Interviewer: What surface does this nanobody cover on its target, an S26 family signal peptidase from the Terrabacteria group?

The target sequence is MTDRIENVLASEGLFVNTTAGVSMWPMLRDRRDVIVIRPLRDGERLKIGDVPLYRDGDRYVLHRVVGVHDGWYAIRGDNCLPTERVPNDRILGVLCEFHRGARRVNVESRGYRMYWRFWLAVWPVRKLWKLVHGGLLGLRP

The starting nanobody is QVQLQESGGGLVQPGGSLRLSCAASGTTLSRSYMGWYRQAPGKERELVASIFPDGKTFYAESVEGRFTISRDNVKNTLYLQMNSLKPEDTAMYYCRDAKYDSWGQGTQVTVSS

This is the structural model for those sequences.
């Protein structure tokens, strides 16, 4: 566990950094975009579409809630196949804003909501595409 | 209460330079994600440049290499040095403190011949 992100959230009330990796593509691009994370409010429950920051061993992960369950969340990266089971107590914060290049997006905006609803709705097609091109052929898509 | 006051805007010819200032109170710049944004008429407000608490900077692609964000922690003032200005840079420029989601009132930059 690194104390830096949890400590920053506790002391500053906000964590801001550039993105790393492609797991939230197409929403976020590697090293080109900025994320803004806030702490959860007391008693706050995440909902489908929210993008929490959570711990997975020694690393921090920023992926999207695809299912809400009693005591845990089903979470999947926008560009990933696996769905993870993440207990409530591993959630450190939640995405409240991001910058895709110069465009600032508040996660409460209507356009953003339409994006992730659409992206989740087409998951079966995206899953098939990734399996056909990534797993069977040994090629990336 | 966070207060942000921009200054330094004006009219300038293409190729010219301006330096914007943002005097801050009620916040400590070295502990916040600070940014300059701009909004041209009829367009959405867009990020121009930002500076992280640790001093790392981030620039929109359209201004990289021409604009430089900096801060003076003693004066608690954020700066934007704008060089090689183009008519496309014409906009109202705003300072923002992301920690408190606070905005200044803006300073107008107009680039025309």
């Amino acid at each position: 566990m690194t104390d830096r992100i949890e400590n920053v959230l506790a002391s500053e009330g906000l964590f801001v950094n550039t993105t790393a990796g492609v797991s939230m593509w197409p929403m976020l691009r590697d090293r080109r975009d900025v994320i803004v994370i806030r702490p959860l409010r007391d008693g706050e429950r995440l909902k489908i579409g929210d993008v929490p920051l959570y711990r997975d061993g020694d690393r921090y992960v920023l992926h999207r809630v695809v299912g809400v369950h009693d005591g845990w969340y089903a979470i999947r990266g926008d560009n990933c196949l696996p769905t993870e089971r993440v207990p409530n107590d591993r959630i450190l914060g939640v995405l409240c804003e991001f910058h895709r290049g110069a465009r600032r997006v508040n996660v409460e905006s209507r356009g953003y909501r339409m994006y992730w609803r659409f992206w989740l709705a087409v998951w079966p097609v995206r899953k098939l595409w990734k399996l056909v091109h990534g797993g069977l052929l040994g090629l990336r898509p | 209460q966070v207060q942000l006051q921009e200054s330094g805007g004006g009219l300038v010819q293409p190729g010219g330079s301006l330096r914007l200032s943002c005097a801050a109170s009620g916040t400590t710049l070295s502990r916040s994600y600070m940014g300059w944004y701009r909004q041209a008429p009829g367009k959405e407000r867009e990020l121009v440049a930002s500076i992280f608490p640790d001093g790392k900077t981030f620039y929109a692609e359209s201004v990289e290499g021409r604009f430089t964000i900096s801060r003076d922690n003693v004066k608690n003032t954020l700066y934007l040095q704008m060089n090689s200005l183009k008519p496309e840079d014409t906009a109202m420029y705003y300072c923002r403190d992301a920690k408190y989601d606070s905005w200044g009132q803006g300073t107008q930059v107009t680039v025309s011949s």

Designer: It covers mostly strands, with neighboring helix and loop residues. Target V16 and V34 offer nonpolar surface, N17, T18 and H99 offer hydrogen bonds, and E12, E97 and R104 offer charges. All structures and outcomes here come from computation, not measurement. Numbering runs sequentially along each chain, without an antibody scheme.

Interviewer: What impact do F52H and K99L together have on binding strength?

Designer: Predicted strength drops sharply. In the starting design, binder F52 in CDR2 rests against target V16, N17, T18 and V34, while K99 in CDR3 forms a salt bridge with target E12. The variant has no reliable pose, and either the smaller, more polar ring or the lost charge could be responsible.

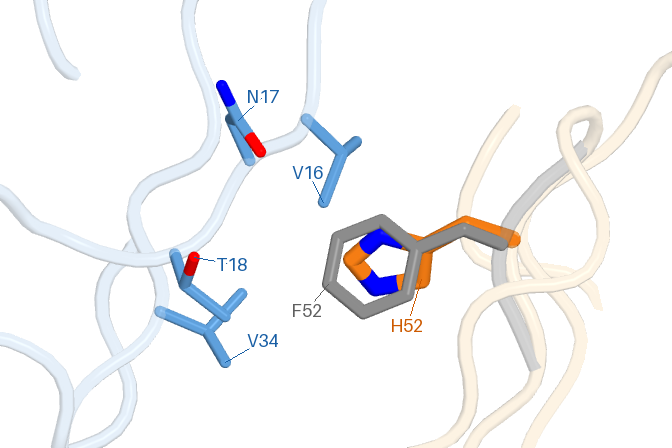
F52H is overlaid on the earlier pose, with the old side chain gray, the new one orange and target V16, N17, T18 and V34 blue. Dashes in these pictures mark polar contacts in a single prediction; the discussion ignores those that don't recur across predictions.

Interviewer: Is K56R with A98Y a gain or a loss?

Designer: A predicted gain, and this becomes the running best. In CDR3, alanine only grazes target L14, whereas tyrosine lies against target V16 and V36. In CDR2, arginine keeps lysine's hydrogen bond to target N17 but not the one to T18. Covering the valines plausibly helps, though neither change is tested alone.

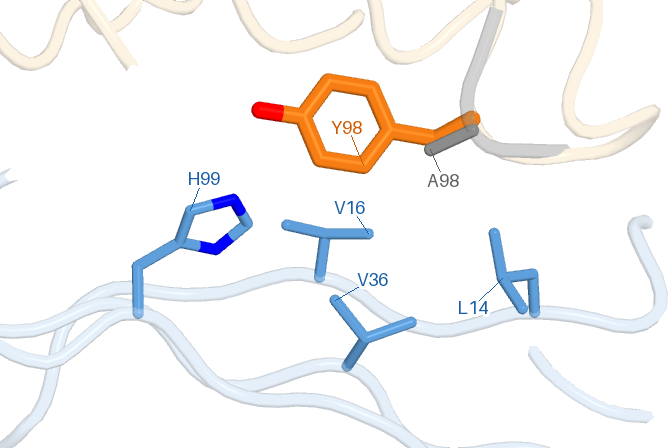
A98Y is shown with target L14, V16, V36 and H99.

Interviewer: How does the L29I variant bind compared with the running best?

Designer: About equally in the prediction, so it is not kept. Neither side chain at this CDR1 position holds a steady contact with the target. Elsewhere, binder E61 gains a salt bridge to target R32, and binder K99 loses a hydrogen bond to the backbone of target E12.

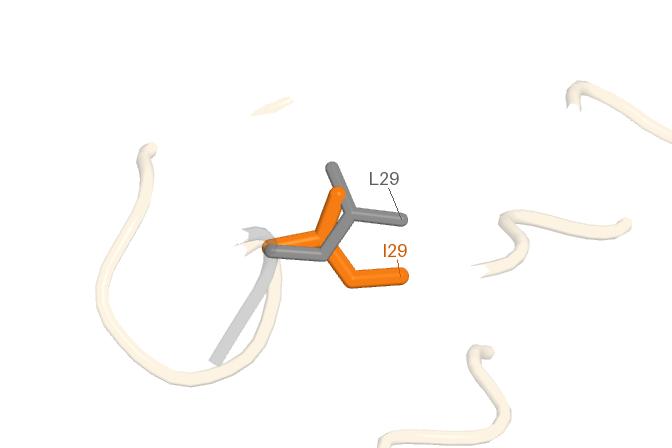
L29I is shown with no target residue close enough to draw.

Interviewer: The F58W and D101I variant binds better than the running best. Agree or disagree?

Designer: Disagree; it is predicted to bind far worse. Binder F58 in CDR2 sits against target T18, R32 and V34, and D101 in CDR3 pairs with target R104. Tryptophan may be too bulky, and isoleucine cannot form a salt bridge, but there is no dependable pose to check either idea.

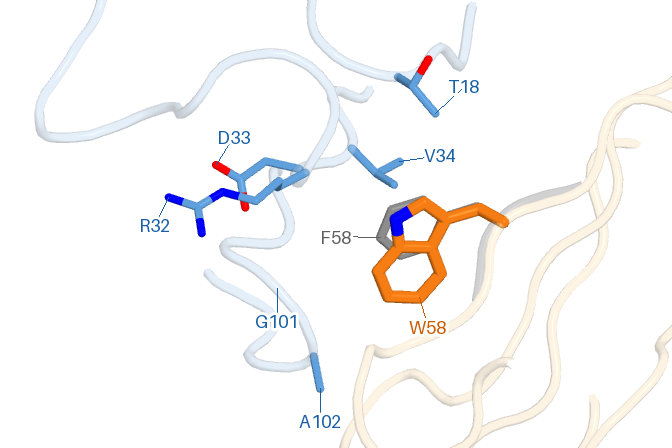
F58W is overlaid on the earlier pose near target T18, R32 and V34.

Interviewer: Is Y33A with Y98D bad news for binding?

Designer: Yes, very bad news, as modelled. Binder Y33 in CDR1 covers target F15 and V16, and binder Y98 covers V16 and V36. With both rings gone, no convincing placement emerges. Alanine probably leaves a gap, while aspartate brings a charge to a nonpolar patch.

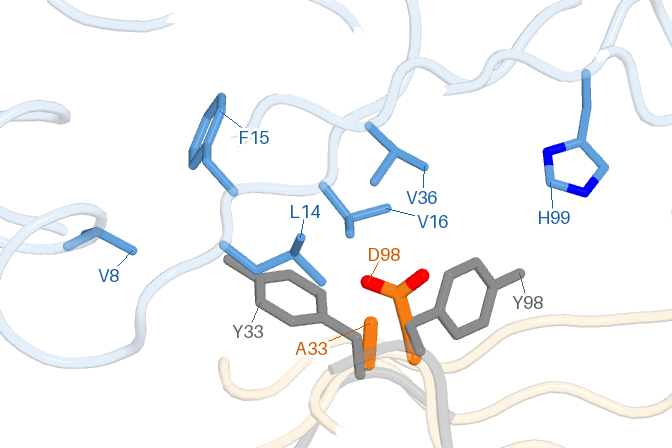
Y33A and Y98D are overlaid on the earlier pose near target F15, V16 and V36.

Interviewer: True or false: the D54L variant binds less tightly than the running best.

Designer: True, it is expected to bind much less tightly. Binder D54 in CDR2 has no steady partner on the target, yet leucine leaves the pose uncertain. The contacts don't explain this.

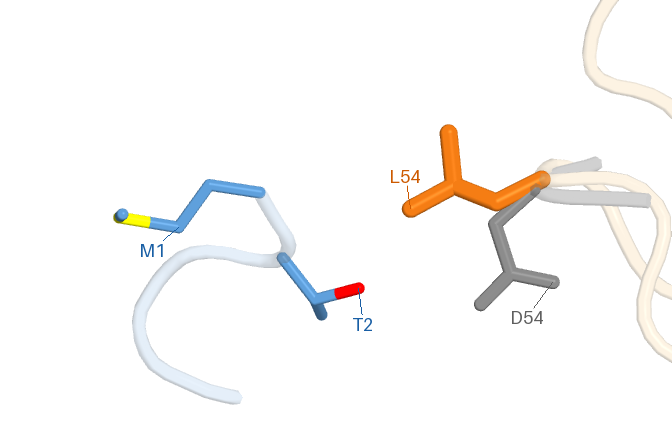
D54L is overlaid on the earlier pose near target M1 and T2.

Interviewer: What do Y33E and Y98F do to binding strength?

Designer: Computed strength decreases. Phenylalanine still covers target V16 and V36, but glutamate keeps only V16, giving up tyrosine's contact with target F15. The salt bridge from binder D101 to target R104 also disappears. The contacts cast more suspicion on Y33E, though this pair cannot settle it.

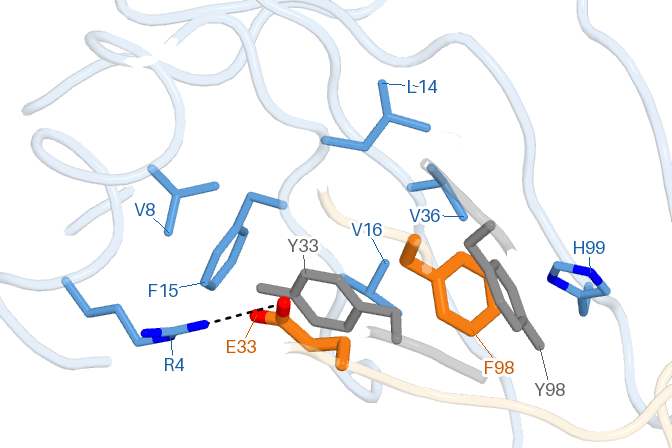
Y33E and Y98F appear with target F15, V16 and V36.

Interviewer: Would you call Y33H with F58G a gain or a loss?

Designer: Seemingly a large loss, with no trustworthy pose predicted. Histidine offers target F15 and V16 a smaller, more polar ring, and glycine removes the side chain that meets target T18, R32 and V34. Either could weaken the packing.

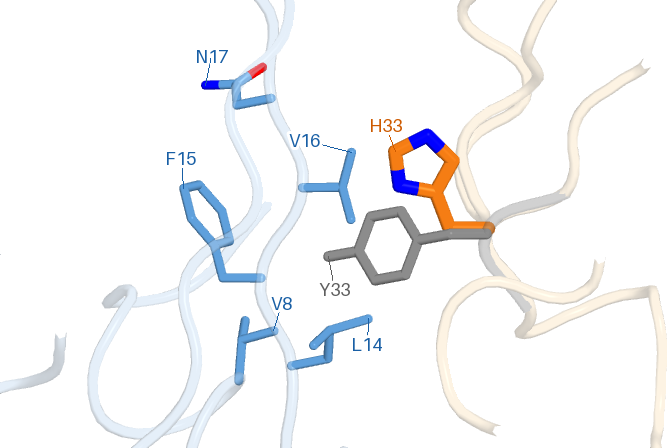
Y33H is overlaid on the earlier pose near target L14, F15 and V16.

Interviewer: How does the variant with Y33L and D101G compare with the running best?

Designer: It is predicted to bind far more weakly, and its placement is unclear. Leucine is nonpolar but may not replace a flat ring against target F15 and V16. Glycine also gives up the charge that pairs with target R104.

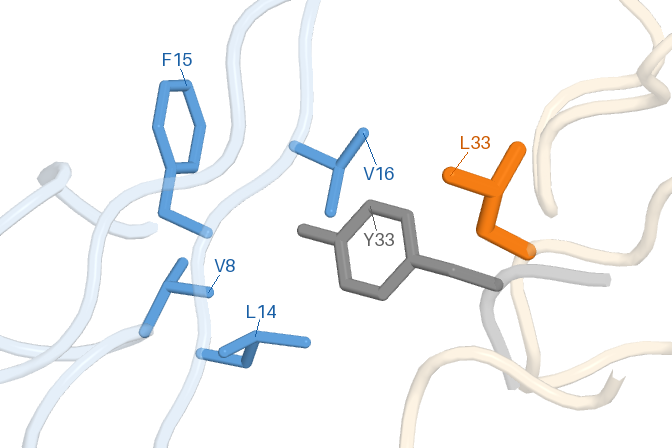
Y33L is shown with target V8, L14, F15 and V16.

Interviewer: Suppose I claim that Y33G with F52M makes a better binder. Do you agree?

Designer: No, modelled binding is far worse. Both original rings touch target V16, with binder Y33 also reaching F15 and binder F52 reaching N17 and T18. No clear pose remains, perhaps because glycine and flexible methionine cannot cover that strand as well.

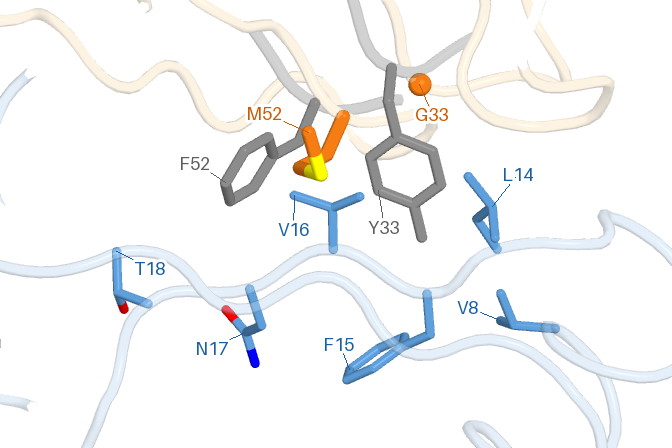
Y33G and F52M appear with target F15, V16, N17 and T18.

Interviewer: Are Y98I and K99R together bad news?

Designer: Yes, predicted binding falls steeply, leaving no reliable pose. Isoleucine may not span target V16 and V36 as tyrosine does. Arginine keeps lysine's charge but presents a different shape to target E12, so it could also contribute.

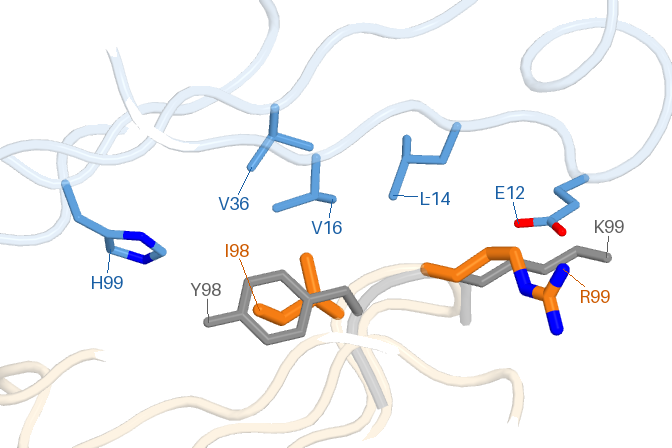
Y98I and K99R appear with target E12, V16 and V36.

Interviewer: True or false: the Y33E and D101E variant binds less tightly than the running best.

Designer: True, far less tightly by prediction, and without a settled pose. The ring against target F15 and V16 is gone, and the acid that pairs with target R104 is longer. Keeping a charge need not preserve a salt bridge's geometry.

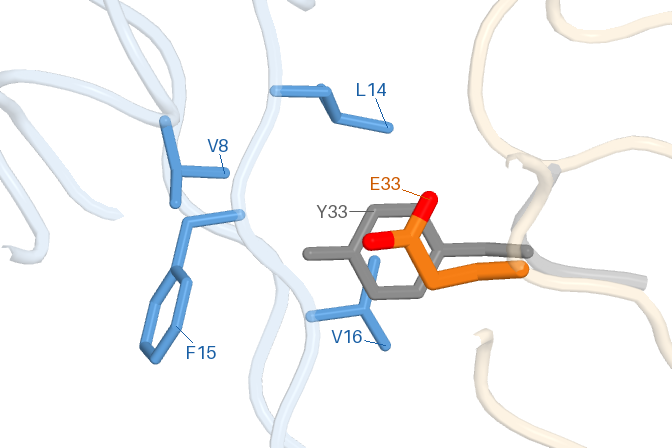
Y33E is shown with target V8, L14, F15 and V16.

Interviewer: What is the impact of Y33E alone?

Designer: Predicted binding strength decreases. Glutamate gains a salt bridge to target R4 and still touches V16, but loses F15, while binder D101 loses target R104. The new charge pair apparently cannot compensate. Adding Y98F gives a similar outcome, suggesting that change costs little here, whereas adding D101E seems to deepen the loss.

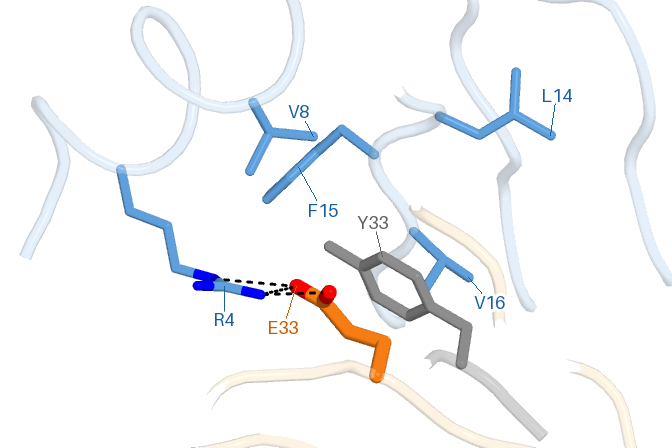
Y33E is shown with target R4, V8, L14, F15 and V16.

Interviewer: Is P53N a gain or a loss, in your view?

Designer: A large predicted gain, and it joins K56R and A98Y in the running best. Proline at this CDR2 position has no steady target contact, and asparagine only brushes target V8, while binder Y33 now also reaches target L14. Replacing proline may let the loop settle more favorably, but the contacts hardly explain so large an effect.

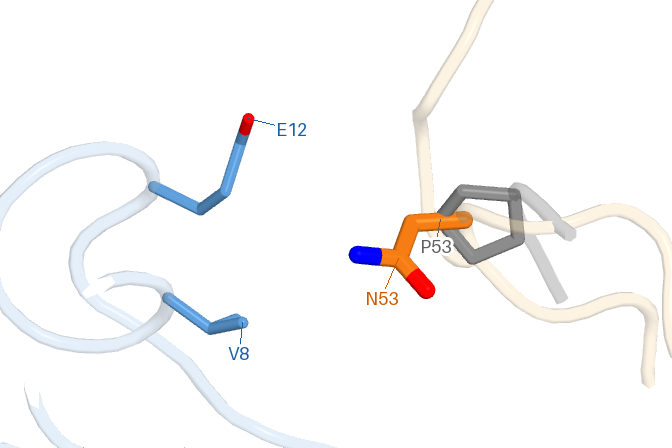
P53N is shown with target V8 and E12.

Interviewer: How does the R96Y variant bind relative to that running best?

Designer: Much more weakly, as computed. Binder R96 in CDR3 forms a salt bridge with target E97, despite lying near the like charge of target R104. Tyrosine rests on target H99 instead, the pose shifts, and the binder's framework Y37 loses its hydrogen bond and packing with H99. The salt bridge may help hold the binder in position.

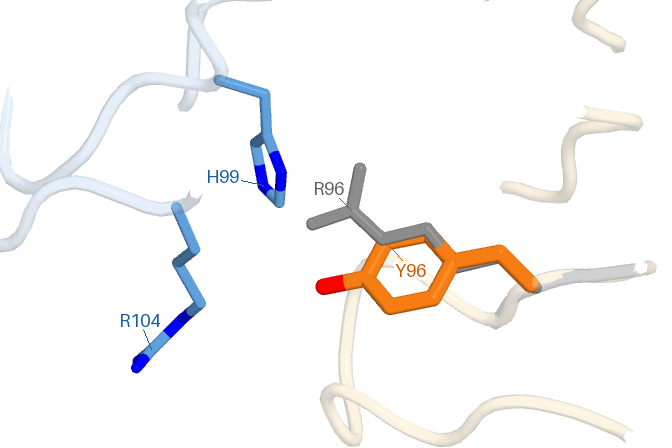
R96Y is shown near target H99 and R104, with the old binder overlaid on the new pose.

Interviewer: Y98L with K99R improves on the running best. Agree or disagree?

Designer: Disagree; predicted binding is far worse. Leucine only skims target L14 and V36, where tyrosine covers V16 and V36. Arginine makes a salt bridge with target E12 in place of lysine's packing and backbone hydrogen bond. Binder Y33 also loses target L14 and F15, and binder D101 loses R104. Poorer packing is a plausible cause, but the changes are not separated.

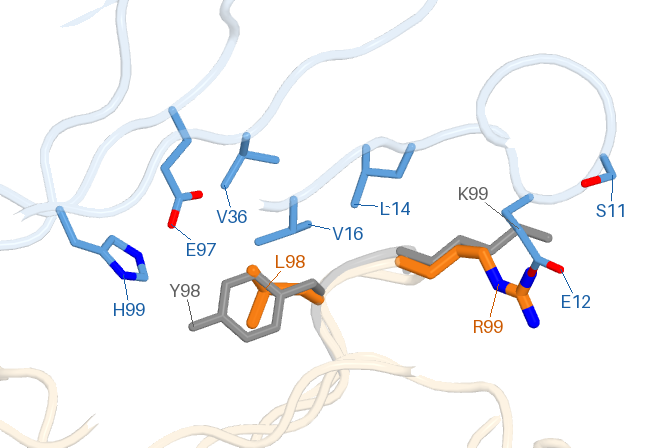
Y98L and K99R appear with target E12, L14, V16 and V36.

Interviewer: Is Y33M with F58L bad news for binding?

Designer: Yes, the expected loss is large, and no credible pose emerges. Binder Y33 covers target L14, F15 and V16, and binder F58 covers T18, R32 and V34. Both replacements are nonpolar, which suggests that ring shape or size matters at one or both positions.

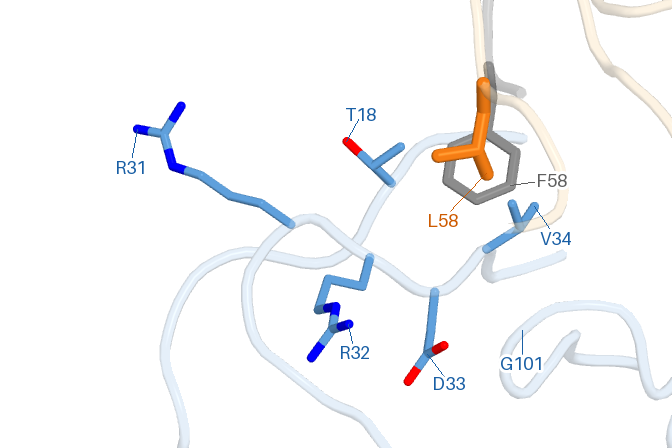
F58L is shown with target T18, R32 and V34.

Interviewer: True or false: the F52D variant binds less tightly than the running best.

Designer: True, by a wide predicted margin. Phenylalanine lies along target V16, N17 and T18, while the aspartate variant cannot be placed reliably. A short, charged side chain probably covers too little of that surface and is costly to withdraw from water.

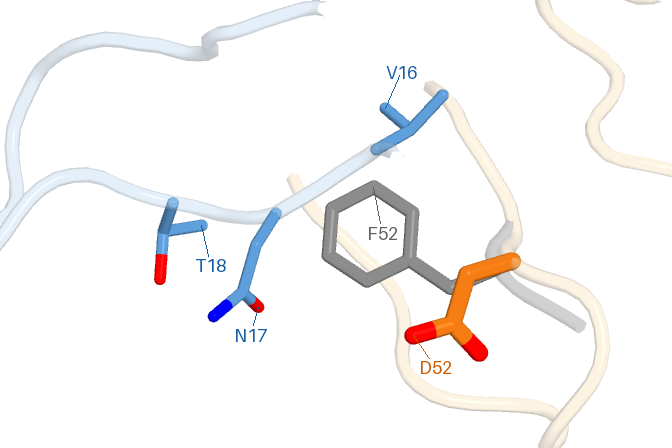
F52D is overlaid on the earlier pose near target V16, N17 and T18.

Interviewer: Which design comes out best overall?

Designer: The one carrying P53N, K56R and A98Y. It is predicted to bind far better than the start, with moderate confidence in its interface.

Its sequence is QVQLQESGGGLVQPGGSLRLSCAASGTTLSRSYMGWYRQAPGKERELVASIFNDGRTFYAESVEGRFTISRDNVKNTLYLQMNSLKPEDTAMYYCRDYKYDSWGQGTQVTVSS

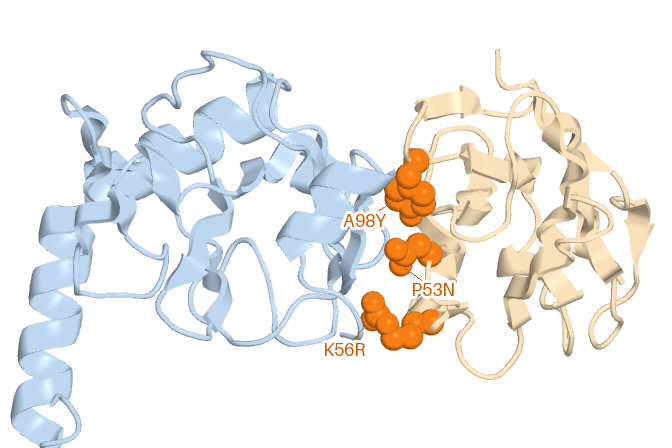
The final complex has the target in pale blue and the binder in pale orange, with side chains that differ from the start as orange spheres.

Interviewer: What does this target want from a binder?

Designer: The predictions favor aromatic rings over its strands: binder Y33 on target L14, F15 and V16, F52 on target V16 through T18, F58 on target T18, R32 and V34, and Y98 on target V16 and V36. Phenylalanine may serve at binder position 98, and asparagine is preferred to proline at 53.

Around those rings, the favored design pairs binder R96 with target E97 and binder D101 with target R104. Binder R56 hydrogen bonds to target N17, binder K99 meets target E12, and framework Y37, E46 and L47 cover target H99 and A102.

The predictions argue against acids at binder positions 33 and 52, tyrosine at 96, and leucine at 54, even though D54 makes no steady contact. They also favor keeping binder F58, K99, D101 and a ring at 98, though that advice is less certain because it rests on paired changes.